Mutations in a minibinder designed against endoribonuclease L-PSP

The site on endoribonuclease L-PSP from Gammaproteobacteria posed a problem of mixed chemistry. Its helices and loops placed charged and polar groups beside aromatic and aliphatic ones, so a binder had to cover nonpolar surface without stranding the polar groups that it shielded from water. All structures and binding effects reported here were predicted, and none was measured.

Target sequence: MTLLRKNYPHIANPVGAYVHSVQHNGLLYISGMTAFGTVAQGKSMAEQATEIFHQIANIAQAENSSFADLIKITLFVTDISQLSTLRDVMYQFYGENLPASSLVEVKSLFSPEINIEIETLFAVNPA

Starting binder sequence: RRVNQSVTGEEDYYPTREEAEAAARREVEEFLRQNGQRLVGPIKLLTFRDEDTGLFRAFAIFDAVPA

Predicted structure:
Amino acid sequence: MTLLRKNYPHIANPVGAYVHSVQHNGLLYISGMTAFGTVAQGKSMAEQATEIFHQIANIAQAENSSFADLIKITLFVTDISQLSTLRDVMYQFYGENLPASSLVEVKSLFSPEINIEIETLFAVNPA
Amino acid sequence: RRVNQSVTGEEDYYPTREEAEAAARREVEEFLRQNGQRLVGPIKLLTFRDEDTGLFRAFAIFDAVPA
Repeated sequence: MTLLRKNYPHIANPVGAYVHSVQHNGLLYISGMTAFGTVAQGKSMAEQATEIFHQIANIAQAENSSFADLIKITLFVTDISQLSTLRDVMYQFYGENLPASSLVEVKSLFSPEINIEIETLFAVNPA
Repeated sequence: RRVNQSVTGEEDYYPTREEAEAAARREVEEFLRQNGQRLVGPIKLLTFRDEDTGLFRAFAIFDAVPA
């Protein structure tokens, strides 16, 4: 029984007490991701979400997984009124493979320029 | 599952939607070449206009298999 803790070279280094992902028993737990430090920082929620999904997709691919293997997603947003454009982005990444999902509006995130944070759980070795 | 979903999204912005989308498609072609893959089905493009600058950025979502 071994936990596999990883950081990925193409994702901003953790600035606190966490790693990018932890794997256990065929499950990949990815830390809450934001657009902080990327060109999407300060941009629309749909663009920040797309940037975050891009980062998450790269992590999943590195572990031989994909959005087809997404089990659970939790989205933390600062402005629920932008939900319709966010949903459009979500469907583009999910395709027909809909995950278990929670979306919660929060008062604030890491920075005023960050309007969404996304936490995910993937299956690894889904065959 | 032999089909892998991949995502590209260069951090560059372009003066027009057409230029941004063309750049995203070129990035997909380079990704496929570098990984020895071929495209399966259409490329999905997500294109954003920056309200402050009026410039465009595009991401591409696509499925691929080994060539």

The 67-residue binder met the target mainly through its first, third and fourth strands and a loop following the first. Each mutant was made from, and compared with, the running best, which was initially the starting design.

E11S made predicted binding weaker. Binder loop residue E11 had packed on target V39, close to the like charge of target E51, whereas serine held no steady contact. The binder shifted, gaining contacts through S6 and T8 but losing the hydrogen bond from Y13 to target E47. Any relief of charge repulsion apparently failed to offset the lost packing and rearrangement, and E11 was retained.

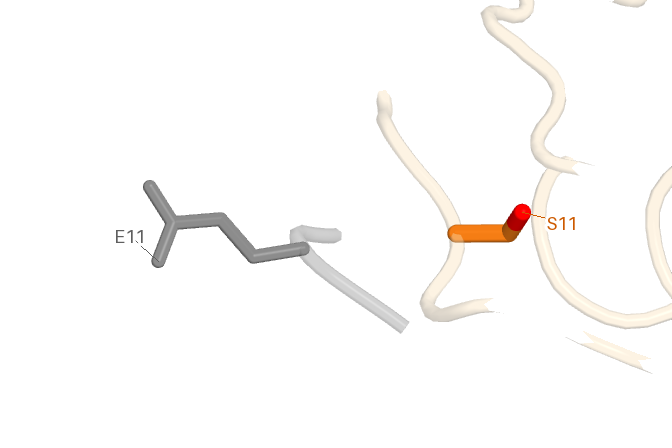
E11S with the old binder laid onto the new pose and no target residue near enough to draw; close-ups show old side chains in gray, new ones in orange and target residues in blue. Here and below, any dashes link polar atoms that lie close in one sampled model; a bond that most other predictions lack is treated as absent in the text.

With L46F applied, binding to the target was presumably reduced. Binder L46, on the third strand, had lain against target T50, Q92 and F93. Phenylalanine kept Q92 and F93 but not T50, and binder K44 lost its hydrogen bond to the backbone of target Q92. The flat ring probably fitted this space less well than the branched leucine, which stayed.

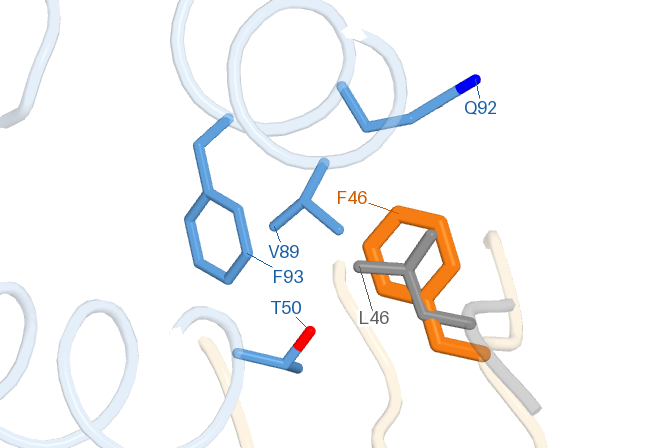
L46F with target T50, V89, Q92 and F93.

Under Q5H, computed binding was better. On the binder's first strand, glutamine had formed a hydrogen bond to the backbone of target F93, while histidine packed against target Q61 instead. The ring may have offered a more rigid packing surface, although the exchange of contacts did not clearly explain the gain. This mutant became the running best.

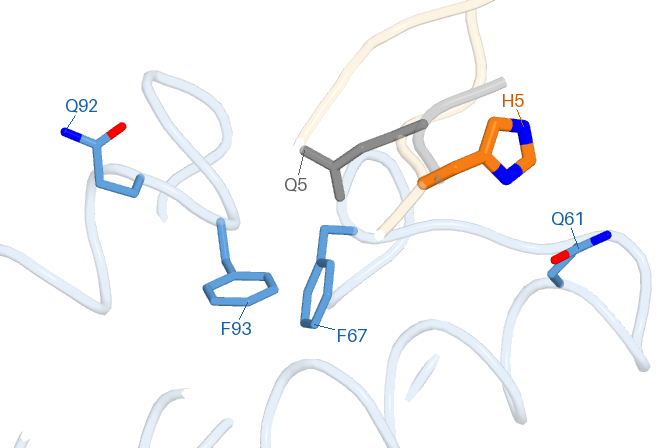
Q5H with target Q61, F67, Q92 and F93.

S6H was predicted to make binding much weaker. Binder S6, next along the strand, had hydrogen-bonded to target H54 and packed on H54 and F93. Histidine gave up these contacts to pack against and hydrogen-bond with target Q61. Binder V7 moved onto target H54, A57 and F93, and binder D12 left target V39. The ring seemed too large for the place serine had occupied, and the mutation was discarded.

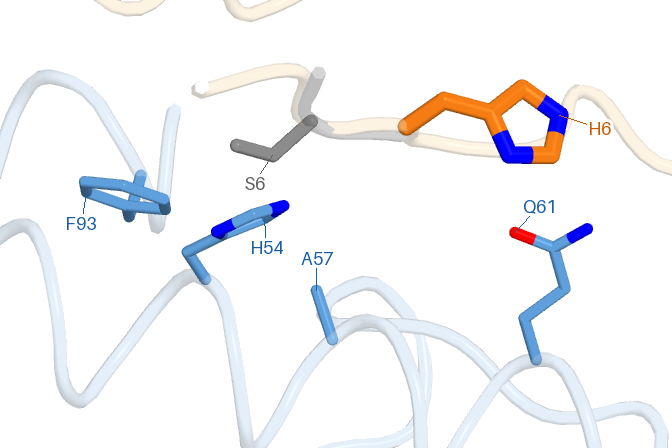
S6H with target H54, A57, Q61 and F93.

With R57G+I61V applied, predicted binding was sharply reduced. Both positions lay on the binder's fourth strand, where R57 had packed on target V39 and formed a salt bridge with target E51, and I61 had rested on target Q92 and F93. The mutant could not be placed on the target with confidence, so its contacts were unknown. Glycine removed a charge and can destabilize a strand, but this pair alone could not assign the loss to either mutation. Neither was kept.

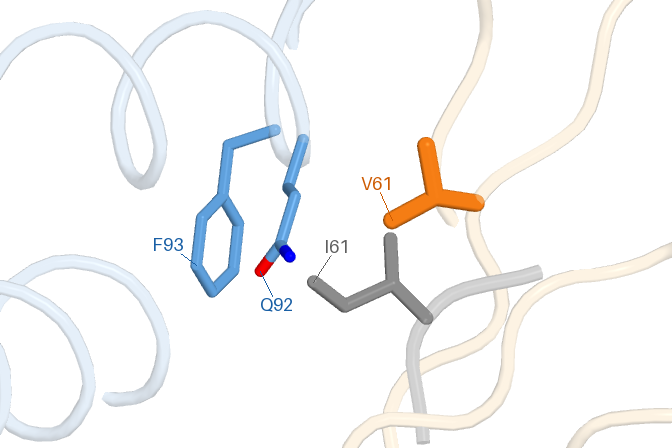
I61V with target Q92 and F93.

Under S6L, modelled binding was worse. Leucine packed on target F53, H54 and F93 but could not supply serine's hydrogen bond to H54. Binder V3 gained contact with target S66, while binder L46 came away from target T50. As with histidine, a larger residue at position 6 appeared to disturb packing elsewhere, and serine remained.

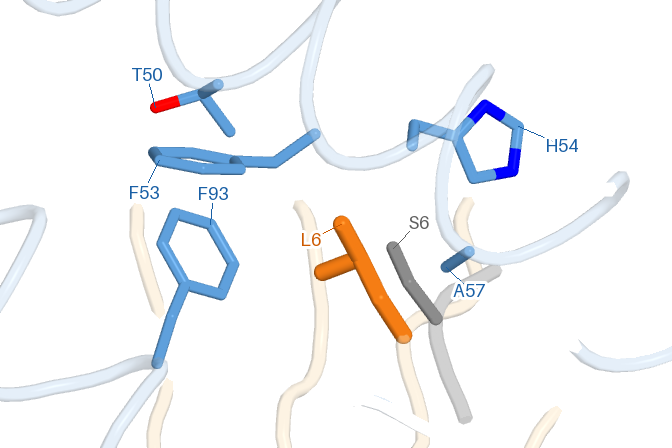
S6L with target T50, F53, H54, A57 and F93.

L46S+F48Y weakened predicted binding. At binder position 46, packing on target T50 and Q92 dwindled to a marginal contact with Q92. Further along the third strand, tyrosine preserved the packing of F48 on target A46, E47 and T50, and added hydrogen bonds to T50 and the A46 backbone. Binder D50 also gained packing on target K43, and binder R57 a salt bridge with target E47. The loss of leucine's nonpolar bulk may have outweighed these additions, but the two mutations were not separated, and both were dropped.

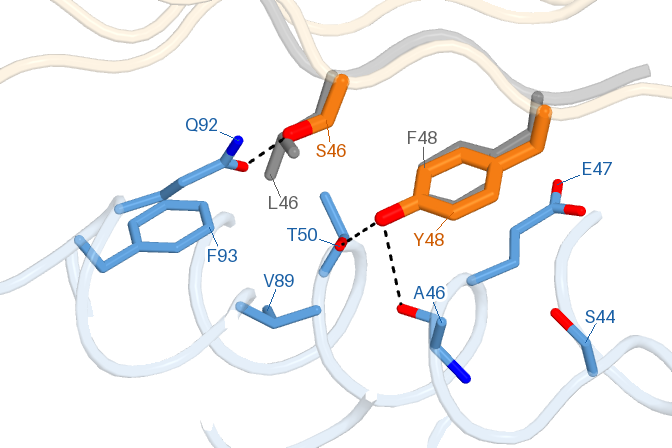
L46S+F48Y with target A46, E47, T50, Q92 and F93 among the residues drawn.

With R57A applied, binding was expected to fall steeply. Alanine made no lasting contact, forfeiting both the packing on target V39 and the salt bridge with target E51, and new contact between binder L46 and target F93 did not compensate. Arginine's long, positively charged side chain seemed well matched to a nonpolar residue beside an acidic one, and it was retained. Its removal could also have accounted for the result with R57G+I61V.

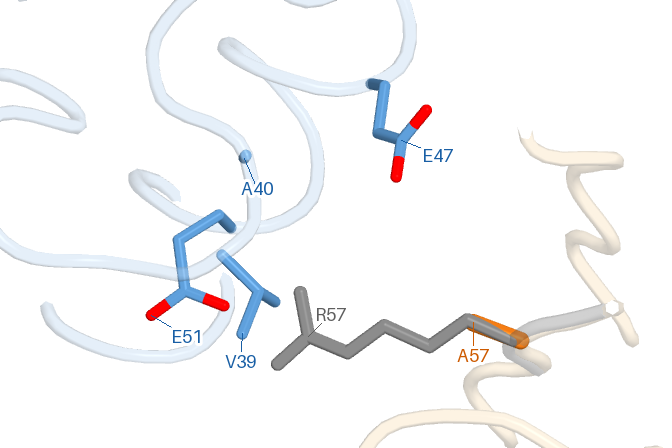
R57A with target V39, A40, E47 and E51.

Under N4R+F59Y, predicted binding was better. On the binder's first strand, N4 had packed on target F67, whereas arginine packed on target F93 and hydrogen-bonded to the backbone of target Q92. On the fourth strand, tyrosine kept the packing of F59 on target T50, E51 and H54 and added a hydrogen bond to E51. Each mutation thus supplied a donor to a target oxygen, and either or both could have produced the gain. The pair was carried forward in the running best.

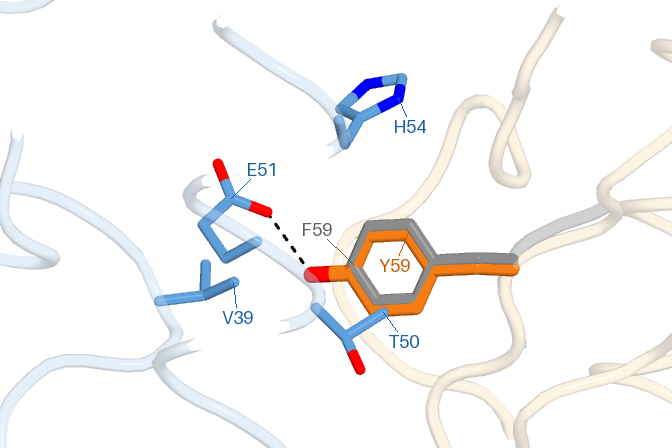
F59Y with target V39, T50, E51 and H54.

L46D made computed binding far weaker. Where leucine had packed on target T50 and Q92, aspartate packed on T50 and H54 and hydrogen-bonded to H54 and Q92. The binder shifted, bringing its F48 against target V39, A40 and E51, while binder S6, D12 and F31 lost their packing on target F93, V39 and Q61, respectively. Shielding a carboxylate from water at a position suited to leucine probably cost more than the new bonds returned. The running best was unchanged.

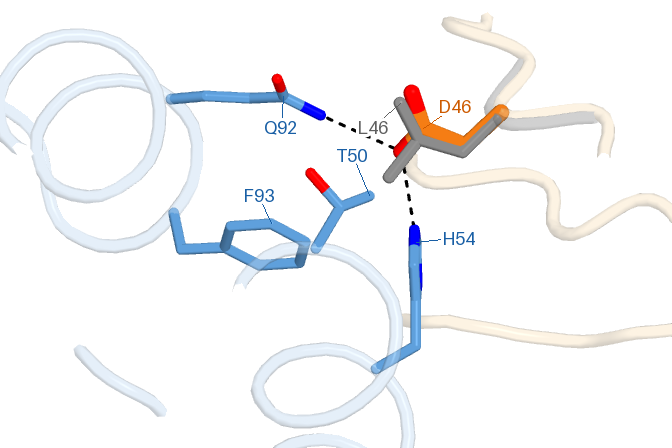
L46D with target T50, H54, Q92 and F93, the old binder laid onto the new pose.

With S6A+I61V applied, binding was presumably maintained at about the same level. Alanine lost serine's hydrogen bond but packed on target H54 and F93, while valine kept target F93 and let go of Q92. Binder V3 gained packing on target S66. Unless opposing effects cancelled, small size mattered more than the hydroxyl at position 6, and a shorter branched residue sufficed at position 61. The pair was not adopted.

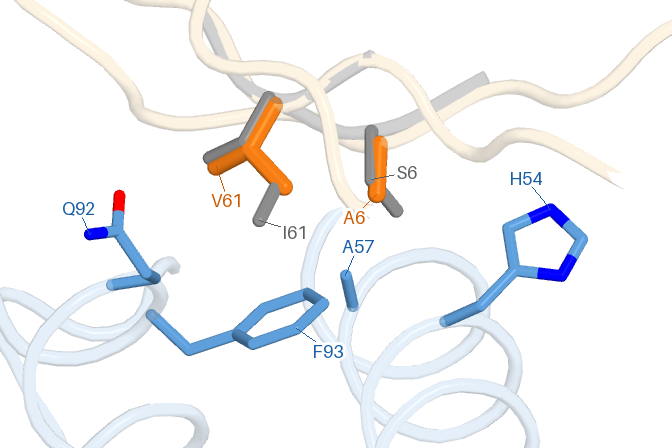
S6A+I61V with target H54, A57, Q92 and F93.

Under V7T, modelled binding was essentially unaffected. In the running best, binder V7 only grazed target H54, and the similarly shaped threonine did the same, with binder V3 again settling on target S66. So marginal a contact probably left the hydroxyl little to gain or lose, and valine stayed.

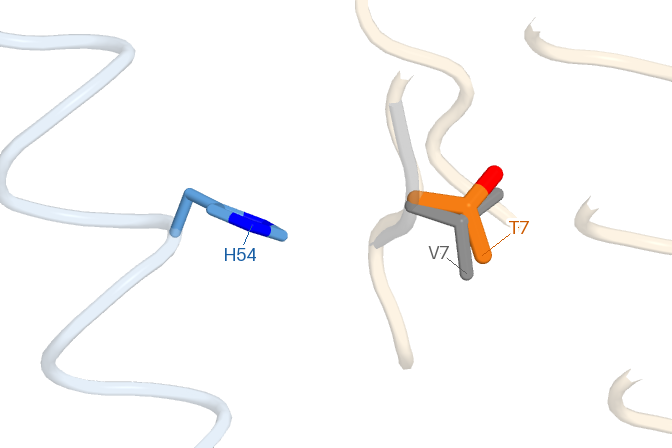
V7T with target H54.

D12L+L46Y made predicted binding weaker. In the binder loop, leucine packed on target V39 as aspartate had. Tyrosine at position 46 left target T50, packed on V89 and Q92, and hydrogen-bonded to the backbone of target D88. Binder S6 and K44 gained packing on target H54 and Q92, respectively. The loss of T50 echoed L46F and suggested another poorly fitting ring, although D12L could have contributed. Neither mutation was retained.

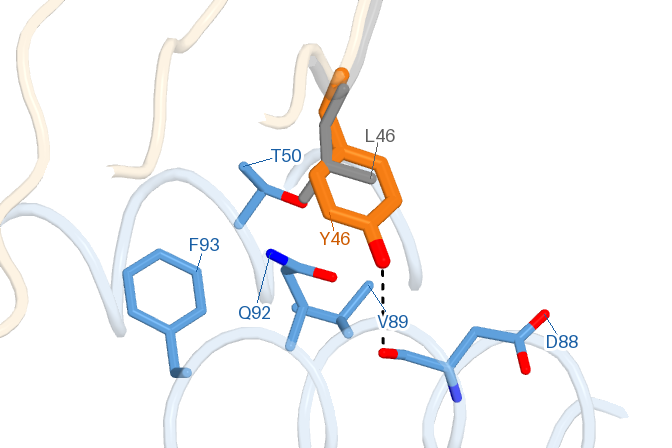
L46Y with target T50, D88, V89, Q92 and F93.

With F48L applied, predicted binding was greatly reduced. Binder F48 had spanned target A46, E47 and T50, but leucine reached only E47 and T50, and added packing between binder D50 and target K43 did not make up the difference. This stretch of helix appeared to need the breadth of an aromatic ring, so phenylalanine remained.

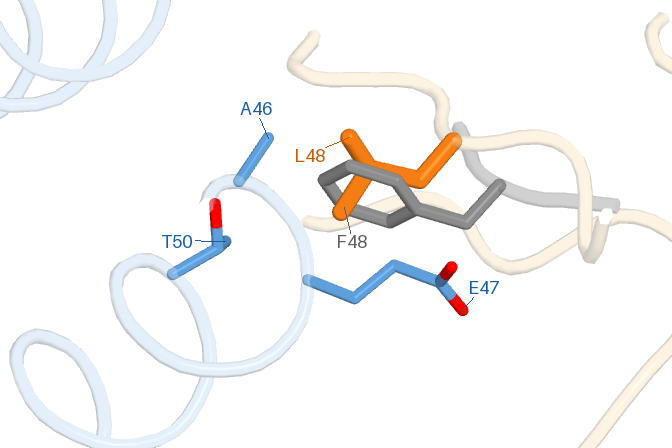
F48L with target A46, E47 and T50.

Under V3T, computed binding was better. Binder V3, on the first strand, had only brushed target S66, whereas threonine packed against it. The adjacent binder R4 gained main-chain hydrogen bonds to target S66 and F67, the latter backbone to backbone, and traded its packing on target F93 for a hydrogen bond to that residue's backbone. Threonine, which favors strands and is more polar than valine, may have helped align this segment with the target loop. The mutant became the running best.

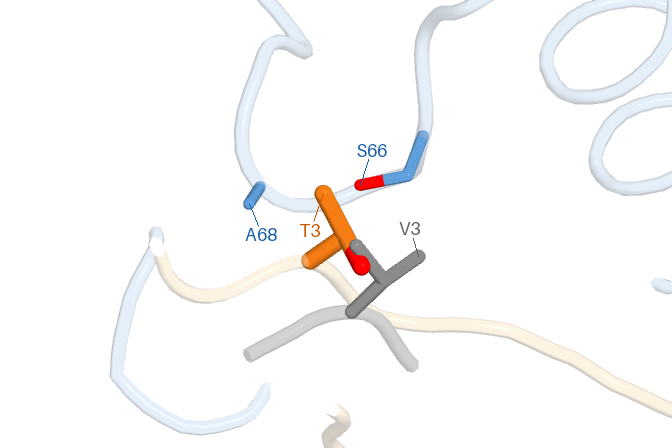
V3T with target S66 and A68.

R4Y was predicted to make binding much weaker. Arginine had packed on target F67, Y94 and G95 and hydrogen-bonded to the backbones of Q92, F93 and F67, as well as to S66. Tyrosine kept only the S66 bond and the packing on F67. Binder S6 and K44 gained contacts, but binder H5 and N35 lost hydrogen bonds to target Q61, and binder T8 left target H54. A rigid ring presumably could not replace a flexible, positively charged donor among the carbonyls at the end of a helix. Arginine was retained.

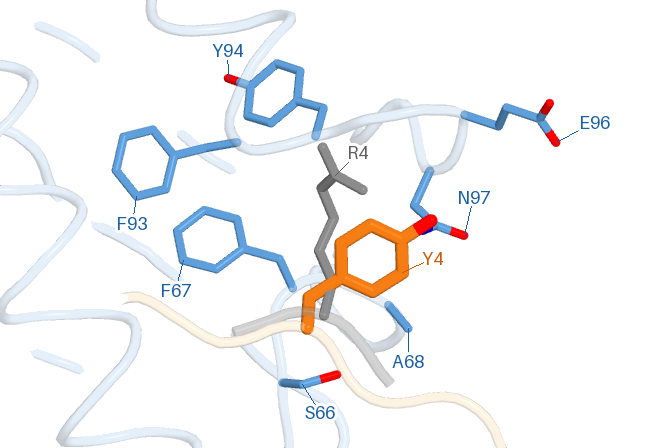
R4Y with target S66, F67, F93 and Y94 among the residues drawn.

The best design overall carried V3T+N4R+Q5H+F59Y. It was predicted to bind far better than the starting design, and its interface was modelled with confidence.

Final binder sequence: RRTRHSVTGEEDYYPTREEAEAAARREVEEFLRQNGQRLVGPIKLLTFRDEDTGLFRAYAIFDAVPA

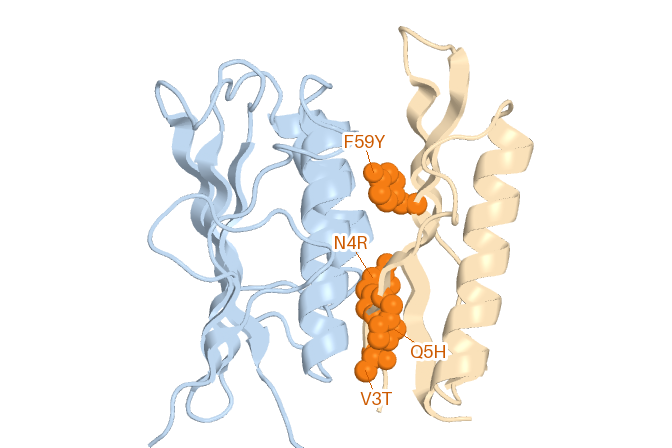
The final complex, with the target in pale blue, the binder in pale orange and the side chains that differ from the start as orange spheres.

The predictions favored a binder whose interface rested on R4, L46, F48 and R57. Arginine suited position 4, where it reached the backbone of target Q92 and F93, and position 57, where it covered target V39 and paired with E51. Between them, the target's helices favored a branched aliphatic residue at binder position 46, against T50, Q92 and F93, and an aromatic ring at position 48, against A46, E47 and T50. Binder T3 beside target S66 and binder H5 beside target Q61 each improved predicted binding, and Y59, bonded to target E51, was favored together with R4. Position 6 was best kept small, while modest changes at positions 7 and 61 appeared tolerable. The predictions argued against bulk at position 6, a ring or negative charge at position 46, tyrosine at position 4, and shortening the side chains of E11, F48 or R57.